A binder for the small subunit of exodeoxyribonuclease 7 from Oscillospiraceae faces a chemically mixed site. Small hydrophobic patches lie among acidic and basic side chains on a largely helical surface, next to a lysine-bearing N-terminal loop. Burying the nonpolar parts risks stranding a charge without water or a partner. The binder here is an antibody Fv, and all structures and binding effects are computed estimates that no experiment has tested.

Target sequence: MKKEMTFEAADTELDAILAELSDSETPLDRSLVLYARAAELIAFCNETLQKAQITIDEIDAKNAGKQE

Starting Fv: VH: QVQLLESGGKLVKPGGSLRLSCAASGFTFSHSAMIWIRQAPGKGLEWISYINYNGNLIIYADSLMGRFTISRDNAKNSLYLQMNSLRTEDTAVYYCAREEYDLDDDGDFTTAIEHWGQGTLVTVSS VL: DIVMTQSPLSLPVTPGEPASISCRSSQSLNFSPLNIYLEWYLQKPGQSPQLLIYLVSNRASGVPDRFSGSGSGTDFTLKISRVEAEDAGVYYCMQKSYFPYTFGGGTKVEIK

The predicted pose of the binder on its target:
């Protein structure tokens, strides 16, 4: 069973991918795999941030209701 | 539960066209890269195409020579393979499969092709 | 394209005995610090391929611990510590470190 990816894990993997992509000797067929993997990691990070903002908004709405 | 169901495989004549579909359920389809893999009768597995989660990156096996087009409709949770100028060597069972970037049970990074459809048979014969 | 060469092509095994399958790539799959994207699959008769091992050595969910993978560079191995009747089928290795993804030719495991 797979666990959800964390920001720290995704960031570490993305840094390694970008370092290899920056290497001028990386062949195209490898660079395309690296690009595909980076695109998936970036999508994960964006979706996770969006979910976190929704949760924060819901907590704020509940707290505002209590204080009145 | 993740499910992938291919459809559209049938007998076609050489030079013909055929569109395969793959219906996805049990996961967020728009977050996953998808692939097509084929297997000729009695032969091994051959990867043929990749499409990323939003369709911005598409890669084909060179053996297809531009004859096939992969596409996806994220609103319908569906993956497609348009096959043109079919040849007898395209006779195969065609599988769709999910590729997602995730963590395993030990917390290590993984990308794996864990979920496959049952396959749909395309036969190209006179 | 990366050629994946499996051996043996056919492997008859007595139940309860160990089995070992070799997979060799035409180029090194090492990409430190990034992972080695090598997978093993079992295709039982009449079924779709089933993932057994990913990232060289990680067992997929539900895969018994009698299956283990190892290797680096160009040489990779799948081991079954005690073969059972349900393990019969064709085993494939596959690399995902380069496009196109490429499979080995398969190893047919038969239970005697």
């Amino acid at each position: 069973m797979k666990k959800e990816m964390t920001f720290e894990a995704a960031d570490t993997e993305l840094d390694a991918i970008l370092a290899e992509l920056s290497d001028s000797e990386t062949p195209l067929d490898r660079s395309l795999v690296l690009y595909a993997r980076a695109a998936e990691l970036i999508a994960f990070c964006n979706e996770t941030l969006q979910k976190a903002q929704i949760t924060i908004d819901e907590i704020d709405a509940k707290n505002a209701g209590k204080q009145e | 539960q993740v499910q992938l169901l291919e459809s559209g495989g049938k007998l076609v004549k050489p030079g013909g066209s055929l569109r395969l579909s793959c219906a996805a359920s049990g996961f967020t389809f728009s977050h996953s890269a998808m692939i097509w893999i084929r297997q000729a009768p009695g032969k091994g597995l051959e990867w043929i195409s990749y499409i990323n989660y939003n369709g911005n990156l598409i890669i084909y096996a060179d053996s297809l020579m531009g004859r096939f087009t992969i596409s996806r409709d994220n609103a319908k949770n569906s993956l497609y393979l348009q096959m043109n100028s079919l040849r007898t060597e395209d006779t195969a069972v065609y599988y769709c499969a999910r590729e997602e970037y995730d963590l395993d049970d030990d917390g290590d990074f993984t990308t794996a092709i864990e979920h496959w459809g049952q396959g749909t048979l395309v036969t190209v014969s006179s | 394209d990366i050629v994946m060469t499996q051996s043996p092509l056919s492997l008859p095994v007595t139940p309860g005995e160990p089995a070992s399958i070799s997979c060799r790539s035409s180029q090194s799959l090492n990409f430190s610090p990034l992972n080695i994207y090598l997978e093993w699959y079992l295709q039982k008769p009449g079924q779709s391929p089933q993932l057994l091992i990913y990232l060289v050595s990680n067992r997929a969910s539900g895969v018994p611990d009698r299956f283990s993978g190892s290797g680096s560079g160009t040489d990779f191995t799948l081991k079954i510590s005690r073969v059972e009747a349900e393990d019969a089928g064709v085993y494939y290795c596959m690399q995902k470190s380069y496009f196109p993804y490429t499979f080995g030719g398969g190893t047919k495991v038969e239970i005697k």

Numbering is sequential along each chain. Binder residues are marked VH or VL, and unmarked residues belong to the target. Each mutant is made from, and compared with, the parent sequence, meaning the best design so far.

VL Ser61, in CDR-L2, has no steady contact with the target. Is the VL p.Ser61Tyr mutant worse at binding than the parent sequence?

Prediction: No, it is about equivalent, and the parent sequence stays. The tyrosine finds no lasting partner either, so this position probably lies outside the interface. The hydrogen bond from VL Tyr37 to Glu13 disappears at no evident cost.

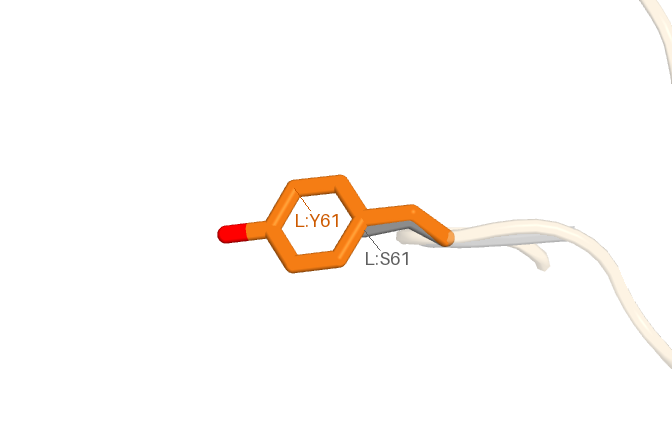
VL p.Ser61Tyr has no target residue near enough to draw; close-ups show the old side chain in gray, the new one in orange and target residues in blue. Throughout, dashed lines are the polar contacts of just the one model drawn; only those that persist from model to model count as bonds in the text.

VL Ser97, in CDR-L3, hydrogen-bonds to Arg30 through its backbone. Does VL p.Ser97Asp make the Fv bind better?

Prediction: Yes, binding goes up greatly, and this mutant becomes the parent sequence. Aspartate keeps the backbone bond and adds a salt bridge to Arg30. A short acidic side chain beside the arginine plausibly steadies the interface at this stage.

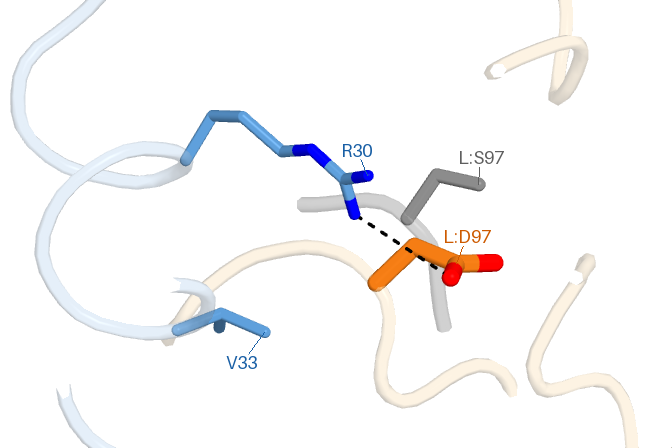
VL p.Ser97Asp is shown with Arg30 and Val33.

VH Ala33 packs against Glu40, VH Tyr50 rests on Ala36 and hydrogen-bonds to Glu40, and VL Tyr101 hydrogen-bonds to Arg37. If VH p.Ala33Ser + VH p.Tyr50Val + VL p.Tyr101Lys were made, would the Fv lose grip?

Prediction: Yes, its grip would loosen sharply, so the parent sequence stands. No reliable binding arrangement emerges. Losing aromatic packing or putting lysine near Arg37 could hurt, but the mutations cannot be judged separately.

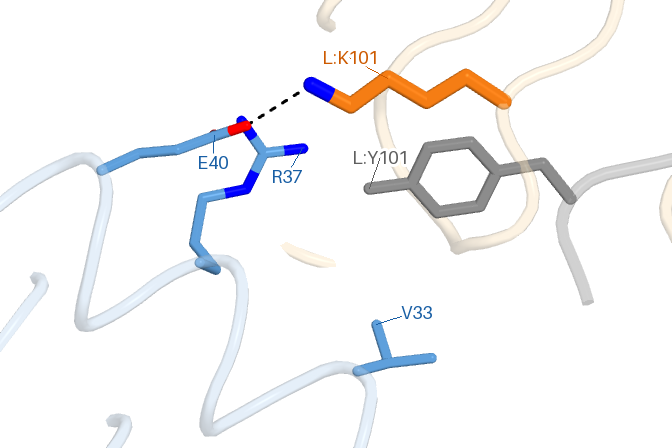
VL p.Tyr101Lys is shown with Val33, Arg37 and Glu40.

VH Asp102, in CDR-H3, only grazes Phe44. Would VH p.Asp102Trp tighten or loosen the grip?

Prediction: Tighten it, making this the new parent sequence. Tryptophan lies against Lys2, VH Glu100 gains a salt bridge to that lysine, and VH Leu103 packs against Lys3 and pairs with its backbone. Contacts with Thr6 and Phe44 are lost, as is the VL Tyr101 bond to Arg37. An aromatic face suits lysine's long hydrocarbon stem and may help gather the N-terminal loop against CDR-H3.

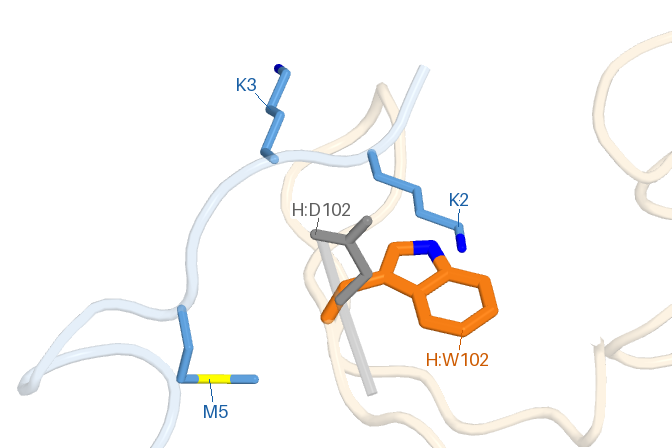
VH p.Asp102Trp is shown with Lys2, Lys3 and Met5.

VL Asp97 holds Arg30 by a backbone hydrogen bond and a salt bridge. Would VL p.Asp97Tyr be a step backward?

Prediction: Yes, binding worsens greatly, and aspartate stays. Tyrosine keeps the backbone bond and packs against Arg30 without pairing its charge. Meanwhile VL Phe31 loses Arg30 and VL Leu34 loses Ile17, suggesting that the bulky ring disturbs neighboring CDR-L1.

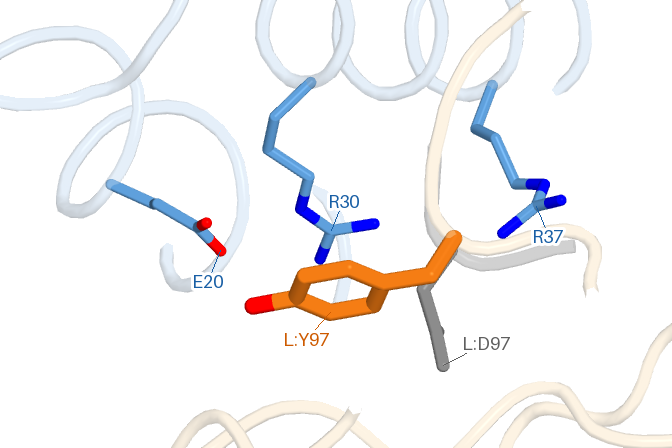
VL p.Asp97Tyr is shown with Glu20, Arg30 and Arg37.

VL Phe99, in CDR-L3, covers Leu32, Val33 and Ala36 and shares a backbone hydrogen bond with Asp29. Is VL p.Phe99Asn likely to gain or lose affinity?

Prediction: Likely to lose a great deal, and the mutation is dropped. The Fv has no dependable placement on the target. A small polar amide is probably a poor cover for this hydrophobic patch.

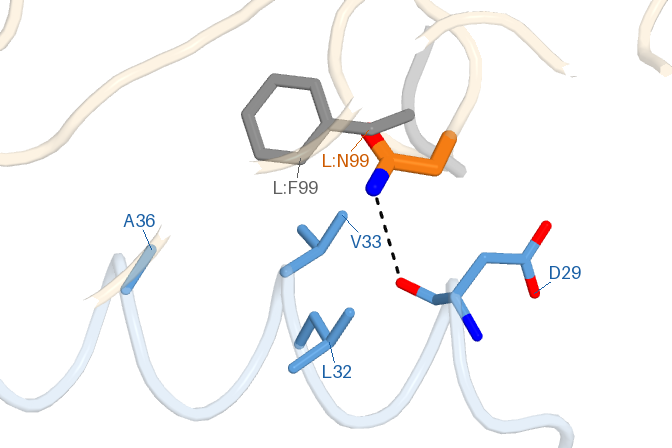
VL p.Phe99Asn is shown with Asp29, Leu32, Val33 and Ala36.

VH Asn52, in CDR-H2, lightly brushes Ala39 and Glu40. Is the VH p.Asn52Phe mutant a weaker binder than the parent sequence?

Prediction: Yes, it is weaker, and asparagine remains. Phenylalanine packs against both residues, but VH Tyr53 loses its backbone bond to Glu40 and VH Ile59 leaves Leu32. The ring seems to win its own contacts by displacing the rest of the loop.

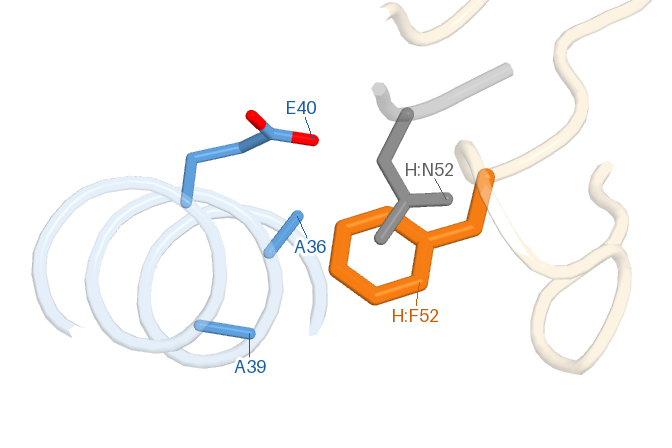
VH p.Asn52Phe is shown with Ala36, Ala39 and Glu40.

VL Lys96, in CDR-L3, hydrogen-bonds to Arg37 through its backbone, with the positive charges close together. Does VL p.Lys96Asp improve binding?

Prediction: No, it binds far worse, and the parent sequence is kept. Aspartate retains the backbone bond and forms a salt bridge with Arg37. However, VH Glu99 loses its own bridge to Arg37, VH Asp105 releases Met1, and VL Leu34 leaves Ile17. The new charge may unsettle the surrounding loops, though the contacts do not fully explain so large a drop.

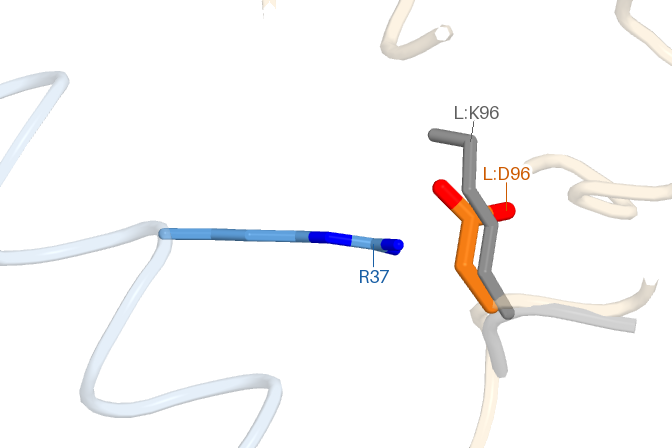
VL p.Lys96Asp is shown with Arg37.

VH Asn52 skims Ala39 and Glu40, and VL Lys96 bonds to Arg37. VH Leu103 pairs with the Lys3 backbone and packs against Lys3, Glu4, Met5 and Ala9. Would VH p.Asn52Tyr + VH p.Leu103Asn + VL p.Lys96Gln cost the Fv its grip?

Prediction: Yes, its grip would be far looser, and none of these mutations is kept. The complex has no trustworthy arrangement. Another ring at VH 52 and the loss of leucine's nonpolar surface are both plausible causes, but neither is isolated.

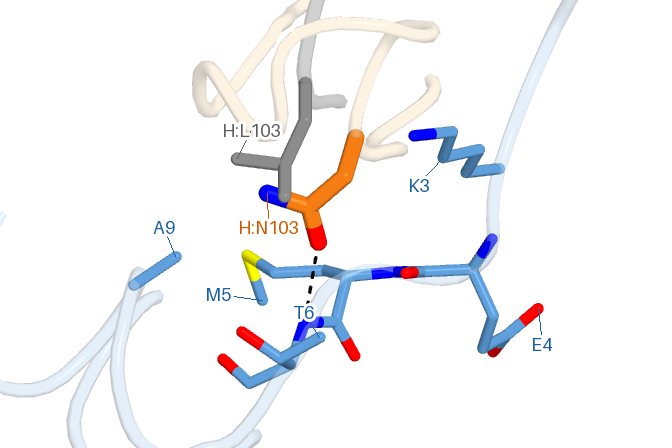
VH p.Leu103Asn is shown with Lys3, Glu4, Met5, Thr6 and Ala9.

VH Ala33, in CDR-H1, now only just reaches Glu40. VH Tyr53, in CDR-H2, packs against Glu40 and Ala43 and bonds to Glu40 through its backbone, while VH Trp102 rests on Lys2. Would VH p.Ala33Ile + VH p.Tyr53Ser + VH p.Trp102Phe tighten or loosen the grip?

Prediction: Tighten it, and all three enter the parent sequence. Isoleucine packs against Glu40, serine adds a side-chain hydrogen bond to it while keeping the backbone one, and phenylalanine still covers Lys2. VH Tyr101 gains contact with Leu41, and the VH Glu99 bridge to Arg37 goes. Giving Glu40 both packing and a hydroxyl partner may help, but the credit belongs to the set.

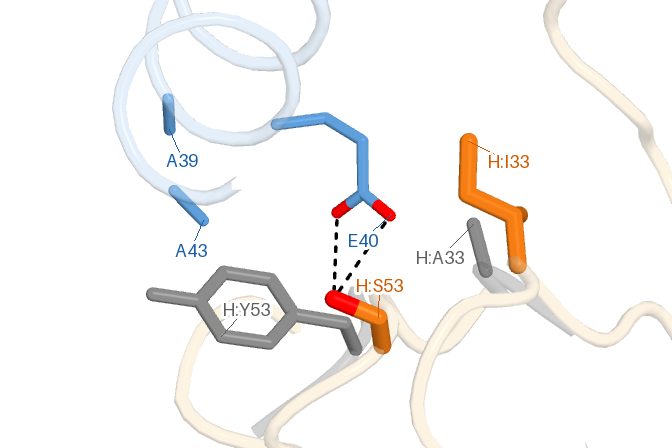
VH p.Tyr53Ser + VH p.Ala33Ile is shown with Ala39, Glu40 and Ala43.

VH Thr111, in CDR-H3, is marginally in contact with Arg37, and VL Tyr37, in CDR-L1, packs against it. VL Tyr98, in CDR-L3, lies on Asp29 and Arg30. Would VH p.Thr111Pro + VL p.Tyr37Glu + VL p.Tyr98Phe set the binder back?

Prediction: Yes, binding worsens markedly, so the parent sequence holds. Proline packs against Arg37, glutamate forms a salt bridge with it, and phenylalanine keeps the tyrosine's contacts. VH Glu99 and VL Tyr101 also regain their bonds to Arg37. These contacts do not explain the loss, and no single mutation can be blamed.

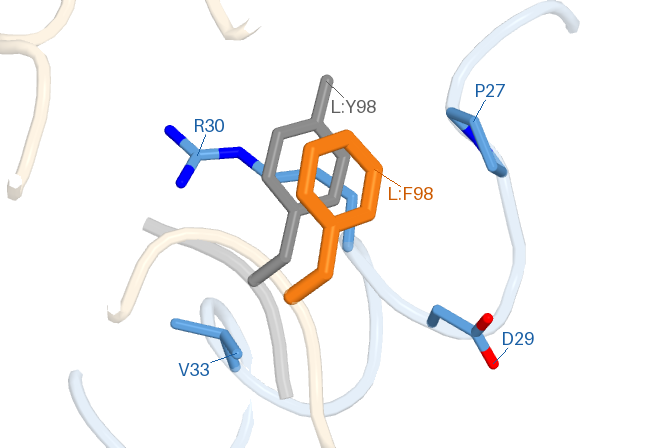
VL p.Tyr98Phe is shown with Pro27, Asp29, Arg30 and Val33.

VH Glu114, in CDR-H3, forms a salt bridge with Lys2. In CDR-L1, VL Phe31 packs against Arg30 and VL Pro33 grazes Ala16. Is VH p.Glu114Asp + VL p.Phe31Ala + VL p.Pro33Gln likely to gain or lose affinity?

Prediction: Likely neither; affinity probably holds, and the parent sequence is unchanged. Aspartate keeps the bridge, alanine only brushes Glu20 and Arg30, and glutamine has no stable contact. VL Ser32 gains a hydrogen bond to Glu20, while VH Arg98 comes near the like-charged Lys2. Small gains and losses may cancel.

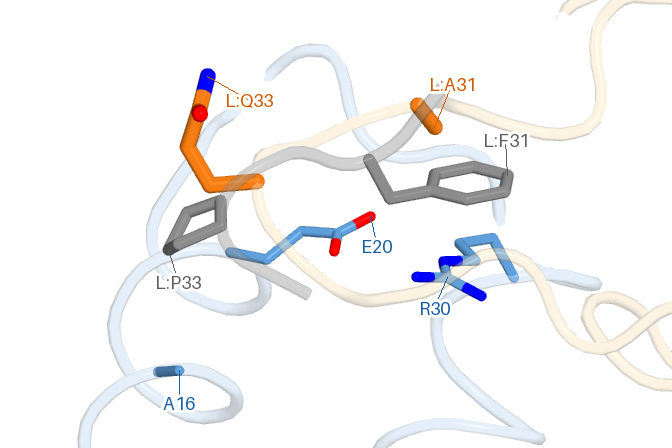
VL p.Phe31Ala + VL p.Pro33Gln is shown with Ala16, Glu20 and Arg30.

VH Leu103 sits against Lys3, Glu4, Met5 and Ala9, with its backbone bonded to that of Lys3. Is VH p.Leu103Tyr worse at binding than the parent sequence?

Prediction: Yes, it is worse, and leucine stays. Tyrosine keeps all these contacts except Glu4, and VH Tyr101 slips off Leu41. A branched aliphatic side chain probably fits this spot better than a long ring with a polar tip.

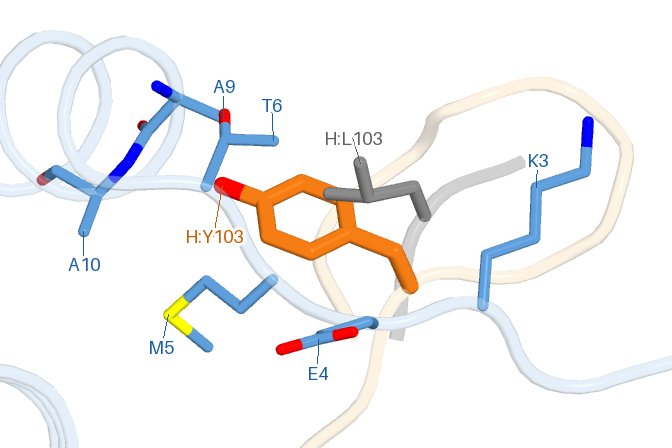
VH p.Leu103Tyr is shown with Lys3, Glu4, Met5, Thr6, Ala9 and Ala10.

VL Lys96 still bonds to Arg37 through its backbone, despite their like charges. Does VL p.Lys96Trp strengthen binding?

Prediction: No, binding stays about the same, and lysine is retained. The backbone bond survives, VL Asp97 gains a bridge to Arg37 and VH Leu103 reaches Thr6, while VH Tyr101 stops packing against Arg37. The charge repulsion apparently costs little.

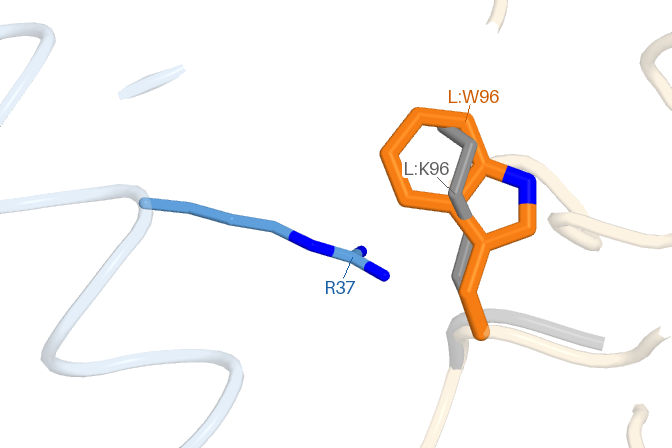
VL p.Lys96Trp is shown with Arg37.

VL Tyr37 packs against Arg37. If VL p.Tyr37Gln were made, would the Fv lose grip?

Prediction: No, its grip stays much the same, and the parent sequence remains. Glutamine hardly reaches Arg37, but VL Asp97 bridges to that arginine, VL Lys96 no longer crowds its charge, and VH Asp105 pairs with the Met1 backbone. The ring's packing appears replaceable.

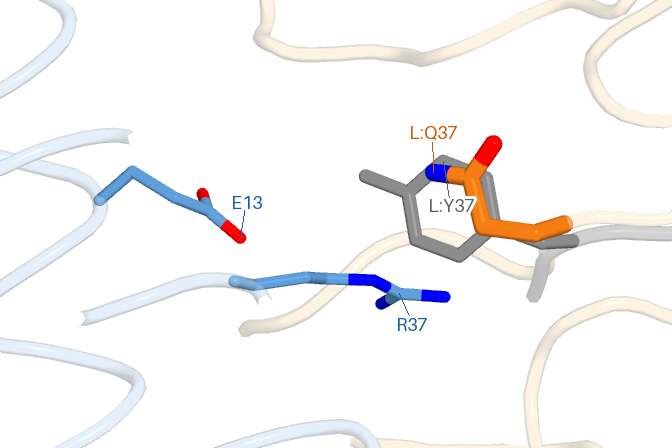
VL p.Tyr37Gln is shown with Glu13 and Arg37.

VL Phe99 covers Leu32, Val33 and Ala36 and bonds to the Asp29 backbone. Would VL p.Phe99Leu tighten or loosen the grip?

Prediction: Probably neither, so phenylalanine stays. Leucine keeps the backbone bond and covers Leu32 and Val33, though not Ala36. Set beside the asparagine mutant, this suggests that the patch needs hydrophobic bulk, aromatic or not.

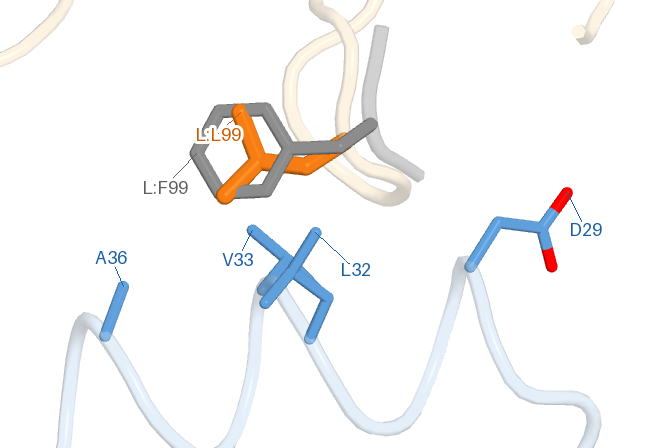
VL p.Phe99Leu is shown with Asp29, Leu32, Val33 and Ala36.

VL Asp97 has its backbone bond and salt bridge to Arg30. Would VL p.Asp97Ser, which restores the starting residue, be a step backward?

Prediction: No, more like standing still, and aspartate is kept. Serine preserves only the backbone bond, and VL Phe31 replaces VL Leu34 against Glu20. The bridge that accompanied a large early gain now seems dispensable, perhaps because the later VH mutations support the interface. Tyrosine's poor showing here may therefore owe more to size than to lost charge.

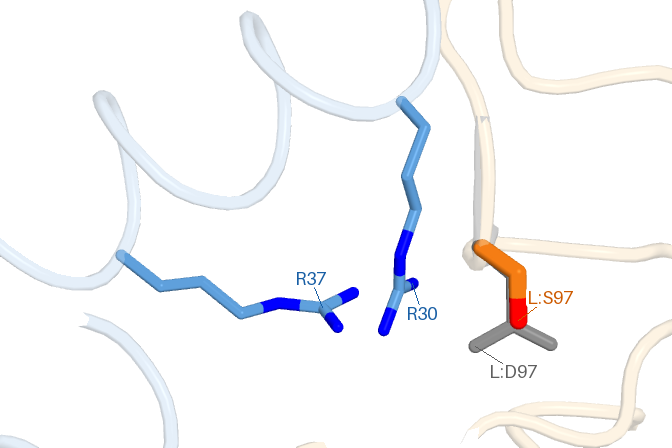
VL p.Asp97Ser is shown with Arg30 and Arg37.

The best design overall carries VH p.Ala33Ile + VH p.Tyr53Ser + VH p.Asp102Phe + VL p.Ser97Asp. It is predicted to bind far better than the starting Fv, with a confidently modeled interface.

Final Fv: VH: QVQLLESGGKLVKPGGSLRLSCAASGFTFSHSIMIWIRQAPGKGLEWISYINSNGNLIIYADSLMGRFTISRDNAKNSLYLQMNSLRTEDTAVYYCAREEYFLDDDGDFTTAIEHWGQGTLVTVSS VL: DIVMTQSPLSLPVTPGEPASISCRSSQSLNFSPLNIYLEWYLQKPGQSPQLLIYLVSNRASGVPDRFSGSGSGTDFTLKISRVEAEDAGVYYCMQKDYFPYTFGGGTKVEIK

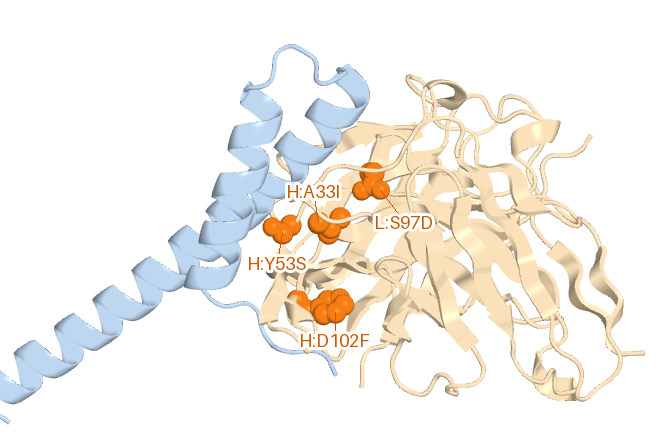
The whole final complex shows the target in pale blue, the binder in pale orange and the side chains that differ from the start as orange spheres.

On the helical face, the predictions favor a sizable hydrophobic residue at VL 99, phenylalanine or leucine, over Leu32 and Val33. They favor a small residue at VL 97 beside Arg30, with aspartate ahead of serine early on and level with it later. Backbone hydrogen bonds from VL 96, 97 and 99 persist through every tolerated substitution. Around Glu40, VH Ile33 and VH Ser53 are favored as part of a set with VH Phe102.

At the N-terminal loop, the models favor an aromatic residue at VH 102 against Lys2, flanked by acids at VH 100 and 114, and leucine at VH 103 lying along Lys3 to Met5. They disfavor asparagine at VL 99, aspartate at VL 96, phenylalanine at VH 52 and tyrosine at VL 97 or VH 103. Extra salt bridges to Arg37 bring no predicted gain in these mutants, so a new contact is best judged together with what happens to its neighbors.